# A 65-residue minibinder against oxidation resistance protein 1

## The starting interface

The starting design laid two helices and their connecting loop against oxidation resistance protein 1 from Saccharomycetales. All structures and binding outcomes here were computed by a predictive model, and none was measured experimentally.

Target sequence: MNHQVSLEGPQTKNRILNTELAENIRHLMPMRLQVSSKWEQAYSLEGNGASLRTLYDQVRPKTKYQHGYVLLLRDSLGGVFGAYSNTPFKAETGGHFYGNADSFLFKATGDRFEAFPYTGENDFVIFSTPKFLSFGGGDGHYSLWMDDNLDKGVSYRTPTFGNEVLSAEGSKFHIVAVEVWRV

Starting binder sequence: MSSRELIRTEIRDFLRIADDEDDWYKLAVRSFAETFREEVERGNGPFDPDDPDYELLEELLDRLE

Modelled complex:
């Protein structure tokens, strides 16, 4: 018995998430989070500034509740894509891979939505440091990588998610909007 | 697989394709590799300077220059 989710956050010109996109993403999340009636915007590039450090600070857990996290990007051609994790994105000094089998990537082009769930082929799920945030690995590529200024990104197919290139620009793209939503 | 084994595997994968990519992609690979060089210099990280895997890391950084 799922109700349409309420999206709580600033309604700005460059807002990425809308209810239609949220519904597509919600159906792929763990069941316990699918019933959530409210998603909160924890971070946006427009509202909080183009800083990965700020993104990490804004998504840091404040309670013991295990939220889901939806990362959304828009490229310079208007393509929308992102990632879901039930682990908050965080800076790791020294770094290690984290994330679990509930993780997935997605892209939304026009009225088309495609998801790329974790395949189980390797464990290169999420790797993040103060200098970059990345998803997926293998064969010398990232499924999704973004720099600390949230300006440049890379996306390529990897075994981790079996994804297509996520950006409409191709394997290298400029980031014009970023949002993280807490579920 | 352990975090160290995953990191070693990524270094080897990046080495295999390092010469084939442009500067934008090399930036992404360098961001990964420099994380570990900095940590080893601080006395931390997944391996020490005498570990053969550290030589792979240095080779990768050299090829990204």
């Amino acid at each position: 018995m799922n109700h349409q989710v309420s999206l709580e956050g600033p309604q700005t010109k460059n807002r990425i998430l809308n209810t239609e996109l949220a519904e597509n993403i919600r159906h792929l999340m763990p069941m316990r989070l699918q019933v959530s009636s409210k998603w909160e915007q924890a971070y946006s590039l427009e509202g909080n500034g183009a800083s990965l450090r700020t993104l990490y600070d804004q998504v840091r857990p404040k309670t013991k509740y295990q939220h889901g996290y939806v990362l959304l990007l828009r490229d310079s051609l208007g393509g929308v894509f992102g990632a879901y994790s039930n682990t908050p994105f965080k800076a790791e000094t020294g770094g290690h891979f984290y994330g679990n089998a509930d993780s997935f990537l997605f892209k939304a082009t026009g009225d088309r939505f495609e998801a790329f769930p974790y395949t189980g082929e390797n464990d290169f799920v999420i790797f993040s440091t103060p200098k970059f945030l990345s998803f997926g690995g293998g064969d010398g590529h990232y499924s999704l990588w973004m720099d600390d200024n949230l300006d440049k990104g890379v996306s390529y197919r990897t075994p981790t998610f079996g994804n297509e290139v996520l950006s409409a620009e191709g394997s290298k793209f400029h980031i014009v909007a970023v949002e993280v939503w807490r579920v | 697989m352990s975090s160290r084994e995953l990191i070693r595997t990524e270094i080897r994968d990046f080495l295999r394709i390092a010469d084939d990519e442009d500067d934008w992609y090399k930036l992404a690979v360098r961001s990964f590799a420099e994380t570990f060089r900095e940590e080893v210099e601080r006395g931390n990280g997944p391996f020490d300077p005498d570990d053969p895997d550290y030589e792979l890391l240095e080779e990768l950084l050299d090829r990204l220059e």

Helix 1 ran from the target's Phe97 and Phe124 to its loop around Gly140. Helix 2 crossed an aromatic surface formed by the target's Phe127, Phe132, Tyr142 and Trp145, with the binder's Trp24 lying against target Lys152 and Lys172 to His174. Every mutation was made in the binder, on the current lead, meaning the best design up to that point.

## The start of helix 2 and the face of helix 1

The first design carried p.Tyr25Asp. Tyr25 had hydrogen-bonded to the backbone of target Gly140 and rested against His141 and Val154. The prediction was that binding went up, and this design became the current lead. Asp25 instead hydrogen-bonded to target Tyr156 and formed a salt bridge with Lys172, suggesting that a short acidic side chain suited the nearby positive charge.

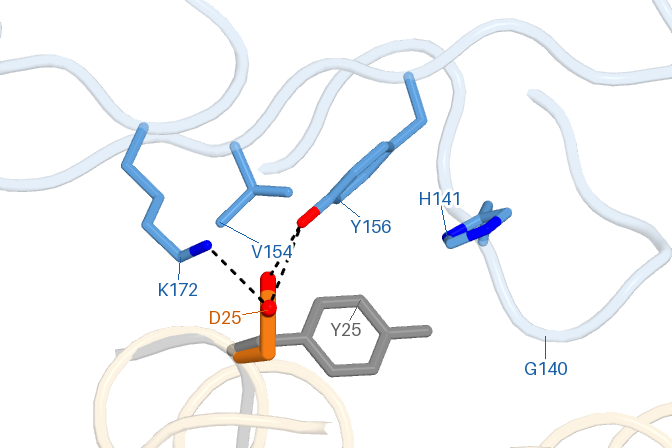
p.Tyr25Asp near target Gly140, Tyr156 and Lys172, with the old side chain gray, the new one orange and target residues blue. Here and below, any dashes link polar atoms that lie close in one sampled model; a bond that most other predictions lack is treated as absent in the text.

Mutation p.Leu6Met replaced a leucine nestled against target Phe97, Asp123 and Phe124. Against the current lead, predicted binding was essentially unchanged, and leucine stayed. Methionine kept the same partners, probably because its flexible hydrophobic chain could fill a similar space.

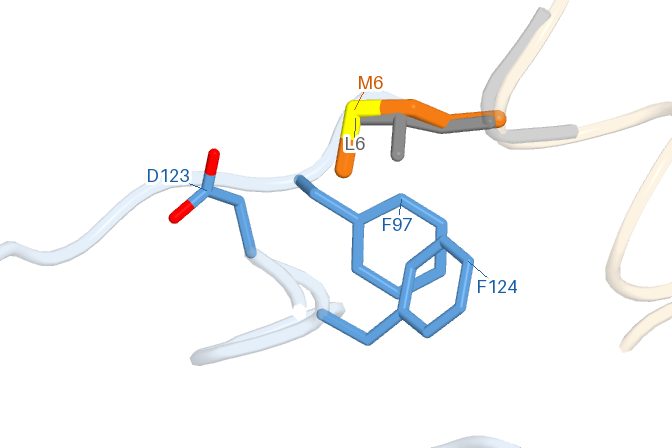
p.Leu6Met beside target Phe97, Asp123 and Phe124.

The next design combined p.Glu10Pro and p.Glu38Asn. Glu10 had lain against target Phe97 and Phe124, and Glu38 had paired with target Lys131. The variant was predicted to be strongly affinity-lowering and was dropped. Pro10 still met both rings, but Asn38 made no lasting contact, and binder Leu6 lost Phe97. Proline may have distorted the helix, although its effect could not be separated from the lost salt bridge.

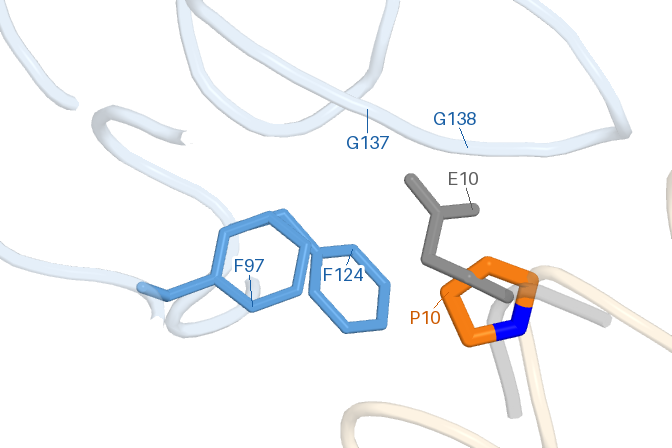
p.Glu10Pro near target Phe97, Phe124 and Gly138.

Mutations p.Phe14Val and p.Asp25Tyr altered the residue covering target Gly140 and Tyr142 and the one engaging Tyr156 and Lys172. With both present, the binder's modelled hold loosened greatly, and neither was kept. Val14 no longer reached Tyr142, while Tyr25 regained the Gly140 hydrogen bond but lacked the salt bridge. The reversion undid the earlier gain, and the smaller residue at 14 may have added to the cost.

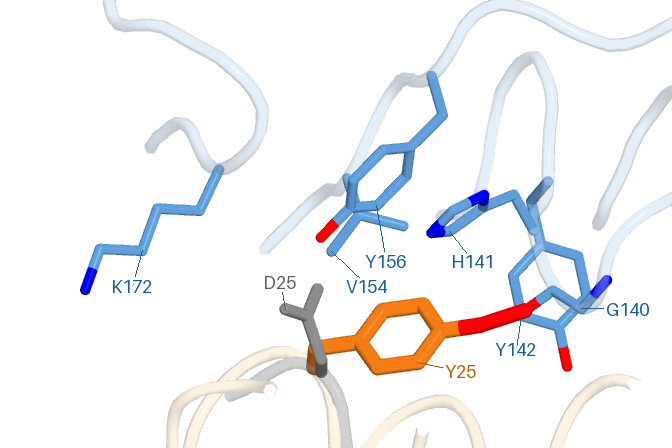
p.Asp25Tyr near target Gly140, His141, Tyr156 and Lys172.

Mutation p.Leu6Phe put a ring where leucine touched target Phe97, Asp123 and Phe124. When introduced, it severely impaired predicted binding and was discarded. Phe6 lost Asp123, the binder's Glu10 and Phe32 lost Phe97, and binder Asp13 sat close to the like charge of target Asp139. The rigid ring seemed to displace its neighbors.

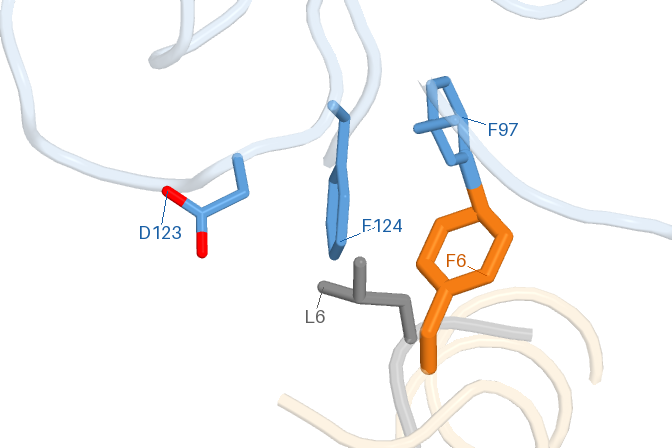
p.Leu6Phe beside target Phe97, Asp123 and Phe124.

## The connecting loop and the helices around it

Mutation p.Asp22Gln changed a loop residue that formed a salt bridge with target Lys172. The variant was predicted to bind far worse, so aspartate remained. Gln22 only grazed the lysine, and the hydrogen bonds from binder Trp24 to target Gly153 and from binder Ser31 to target Trp145 disappeared. The charge pair may have helped to position helix 2.

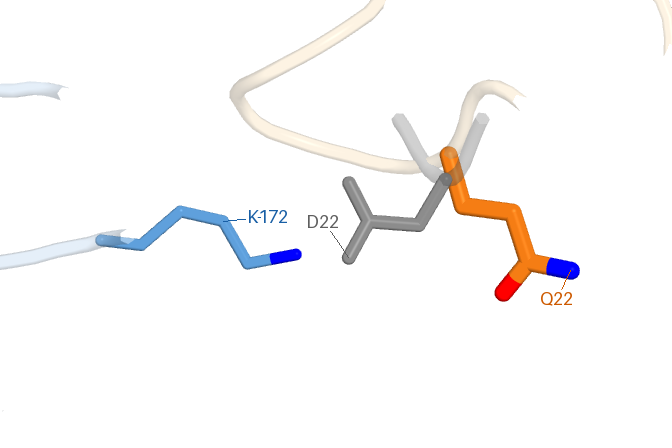
p.Asp22Gln beside target Lys172.

Mutation p.Val29Ala shortened a helix 2 residue that only brushed target Tyr142. The computed result was that binding stayed about level, and the current lead stood. Alanine was equally peripheral, so this side chain apparently contributed little.

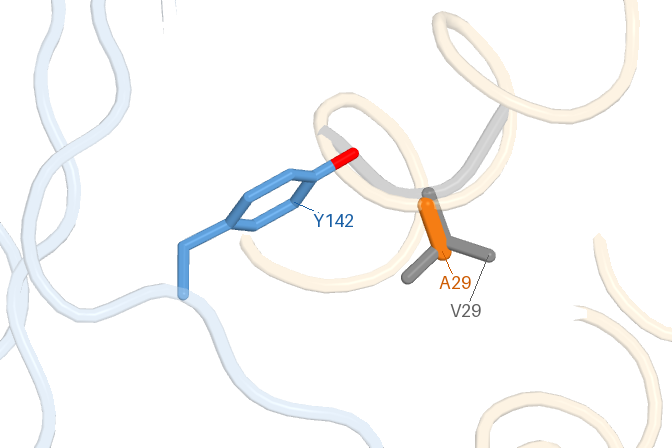
p.Val29Ala beside target Tyr142.

Mutations p.Asp25Asn and p.Phe32Met removed the acid facing target Tyr156 and Lys172 and the ring set among target Phe97, Phe127 and Phe132. Compared with the current lead, this was predicted to be a much poorer binder, and it was set aside. Asn25 hydrogen-bonded to the Gly140 backbone and had no salt bridge, while Met32 retained only Phe132. Lost charge, lost aromatic packing or both could have been responsible.

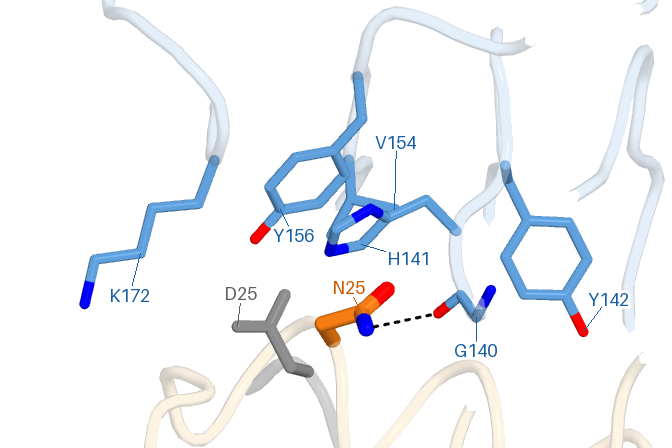
p.Asp25Asn near target Gly140, Tyr156 and Lys172.

Another design paired p.Ser3Gln with p.Thr35His. Ser3 had scarcely reached target His96, and Thr35 had rested on target Thr129. The variant was predicted to be affinity-enhancing and became the current lead. Gln3 lay against His96 and Phe97 and hydrogen-bonded to the Phe97 backbone, while His35 contacted Phe127 as well as Thr129. Both larger side chains appeared to extend the interface, but neither was tested alone.

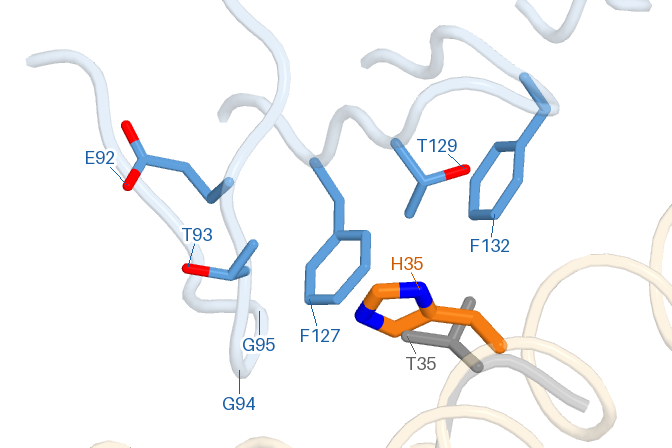
p.Thr35His near target Phe127, Thr129 and Phe132.

Mutation p.Leu6Ile substituted an isomer for the leucine against target Phe97, Asp123 and Phe124. With it present, the binder's hold was expected to loosen, and leucine was retained. Ile6 had the same partners, so the contacts did not explain the decline. Branching next to the backbone may have fitted less well than leucine or methionine.

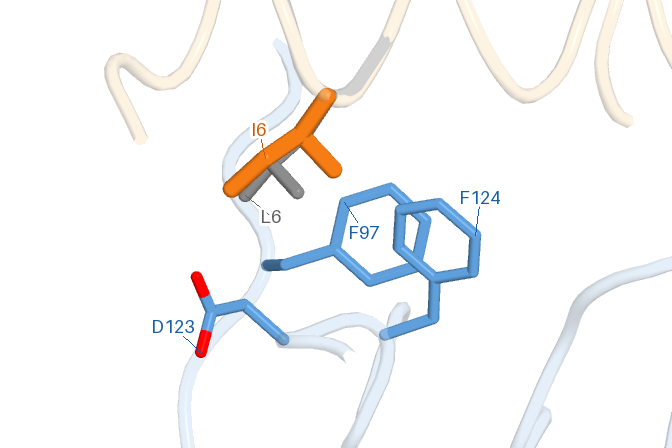
p.Leu6Ile beside target Phe97, Asp123 and Phe124.

Mutation p.Asp22Asn replaced the loop's partner for target Lys172 with a neutral residue of similar size. It impaired predicted binding and was not adopted. Asn22 still touched the lysine, but the salt bridges from both binder positions 22 and 25 were gone, as was the bond from binder Trp24 to target Gly153. Together with the glutamine result, this suggested a need for negative charge.

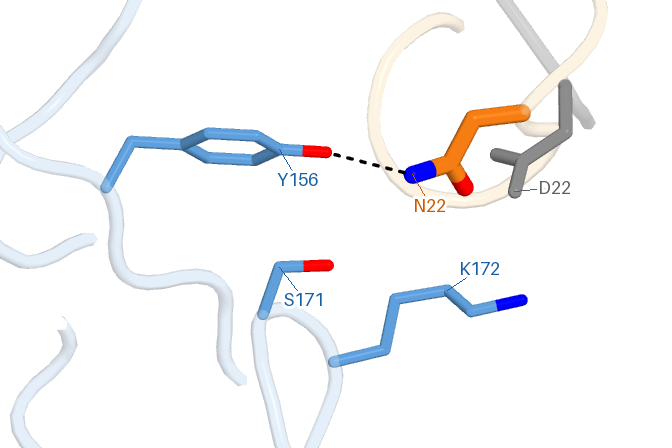
p.Asp22Asn near target Tyr156, Ser171 and Lys172.

## The surfaces around target Tyr142 and Phe97

Mutation p.Ala28Leu enlarged a residue that sat against target Tyr142 and Trp145 and hydrogen-bonded to Tyr142 through its own backbone. The variant bound much worse in the model and was dropped. Leu28 additionally reached target Val154, but the binder's Trp24 and Ser31 lost their hydrogen bonds to the target. The extra bulk probably pushed helix 2 out of place.

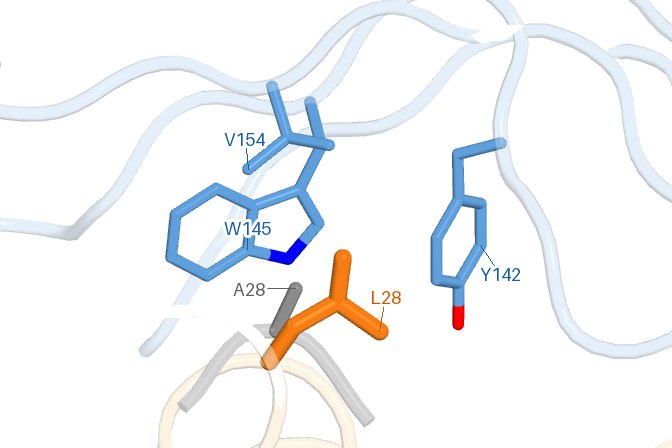
p.Ala28Leu beside target Tyr142, Trp145 and Val154.

Mutation p.Ile7Met changed a residue in only glancing contact with target Gly95 and Phe97. The prediction was that binding went down, so isoleucine stayed. Met7 reached target Phe97 and Phe127, but the binder's Gln3 and Phe32 lost their packing with Phe97, and its Phe36 lost Phe127. Methionine apparently competed for surface already in use.

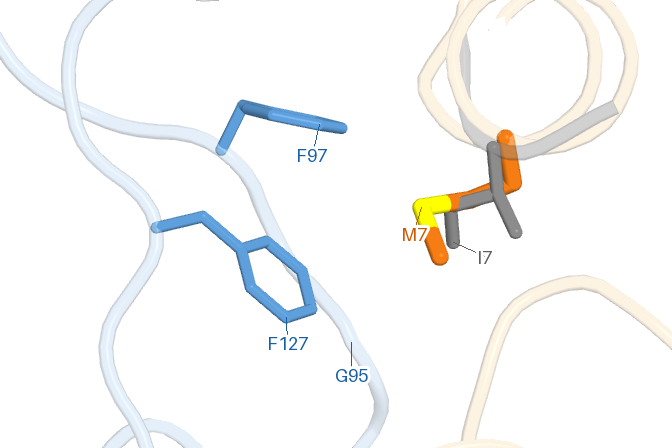
p.Ile7Met near target Gly95, Phe97 and Phe127.

Mutations p.Met1Phe and p.Phe14Ile altered the terminal residue, which skimmed target Asp123, and the ring over target Gly140 and Tyr142. Against the current lead, the pair was predicted to make a far poorer binder and was not kept. Phe1 remained marginal, Ile14 lost Tyr142, and binder Asp13 lost its hydrogen bond to the backbone of target Asp139. These changes cast suspicion on position 14.

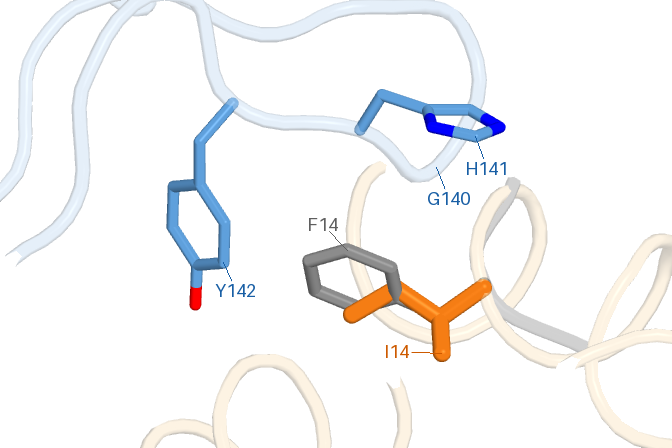
p.Phe14Ile, from the double mutant, near target Gly140, His141 and Tyr142.

Mutation p.Phe14Ile was then made alone, again replacing the ring against target Gly140 and Tyr142. It was predicted to be strongly affinity-lowering, and phenylalanine remained. The same contacts vanished, so this mutation sufficed to explain the preceding result. Like valine, isoleucine seemed too short to reach Tyr142.

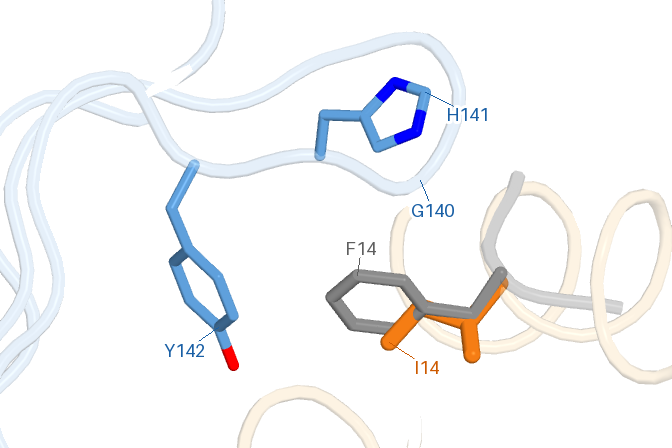
p.Phe14Ile alone near target Gly140, His141 and Tyr142.

Mutation p.Ala28Gly removed the methyl group facing target Tyr142 and Trp145. With glycine present, the modelled hold loosened, and alanine was retained. The backbone hydrogen bond survived, but packing against both rings was lost. The methyl group probably filled a small space, and glycine may also have destabilized the helix.

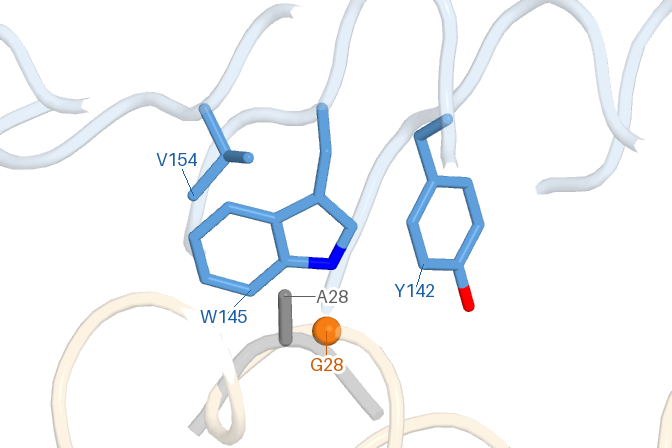
p.Ala28Gly beside target Tyr142, Trp145 and Val154.

Mutations p.Ala28Trp and p.Gly45Gln replaced the alanine against target Tyr142 and Trp145 and a loop glycine that just brushed target Gly94. Together they severely impaired predicted binding and were discarded. Trp28 spread to target Gly140, Val154 and Tyr156, while binder Asp25 lost Tyr156 and binder Trp24 lost its bond to target Gly153. Gln45 made no stable contact. Crowding at 28 would match the leucine result, although a contribution from position 45 could not be excluded.

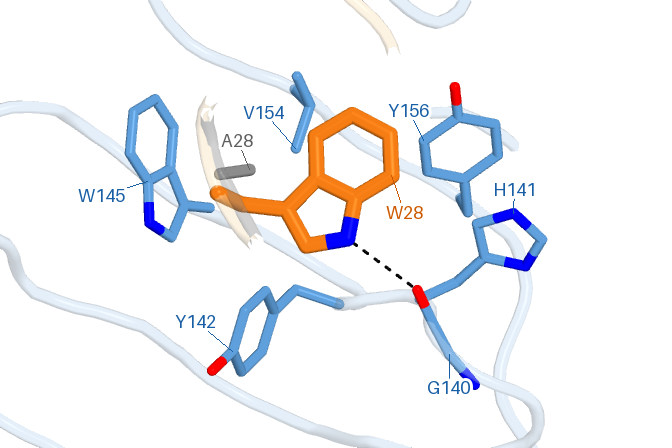
p.Ala28Trp near target Tyr142, Trp145, Val154 and Tyr156.

Mutations p.Glu10Met and p.Ile17Val changed residues lying against target Phe97 and Phe124, and against target Gly140, respectively. The variant was predicted to bind about as well, and the current lead stood. Met10 added target Gly137 and Tyr142 to its partners, and Val17 kept Gly140. Either both mutations were nearly neutral or their effects cancelled.

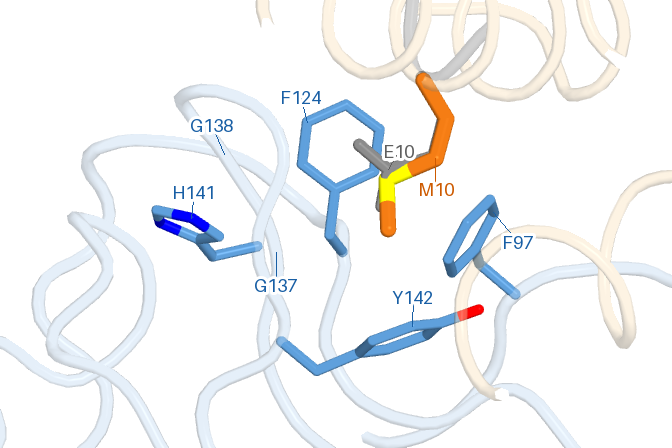
p.Glu10Met near target Phe97, Phe124, Gly137 and Tyr142.

## The whole interface

The best design carried p.Ser3Gln, p.Tyr25Asp and p.Thr35His. It was predicted to bind far better than the starting design, and its interface was modelled with confidence.

Final binder sequence: MSQRELIRTEIRDFLRIADDEDDWDKLAVRSFAEHFREEVERGNGPFDPDDPDYELLEELLDRLE

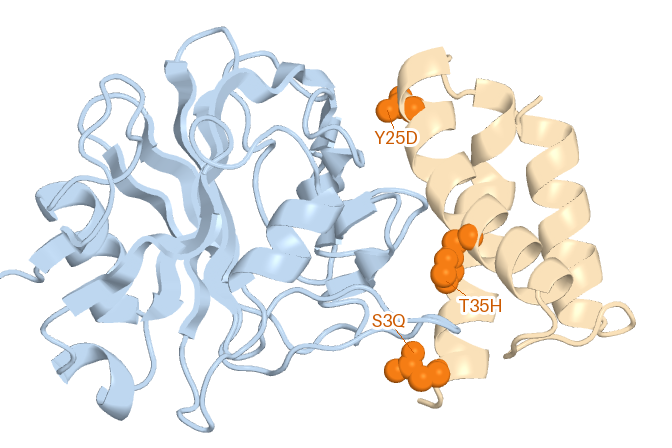
The final complex, with the target pale blue, the binder pale orange and the side chains that differ from the start shown as orange spheres.

The predictions favored acidic residues at binder positions 22 and 25, facing target Lys172, and a phenylalanine at 14 that could reach target Tyr142. Position 28 was best served by alanine, with glycine apparently too small and leucine too large. Position 6 accepted leucine or methionine against target Phe97 and Phe124, but fared worse with isoleucine and much worse with phenylalanine. Gln3 and His35 were favored as a pair. The binder's Trp24, Ser31 and Phe32 also carried the modelled interface, though none was mutated alone.

The predictions argued against neutralizing the acids, shortening residue 14 and, less certainly, placing proline in helix 1. They also disfavored side chains that gained contacts at their neighbors' expense, as seen at positions 7 and 28.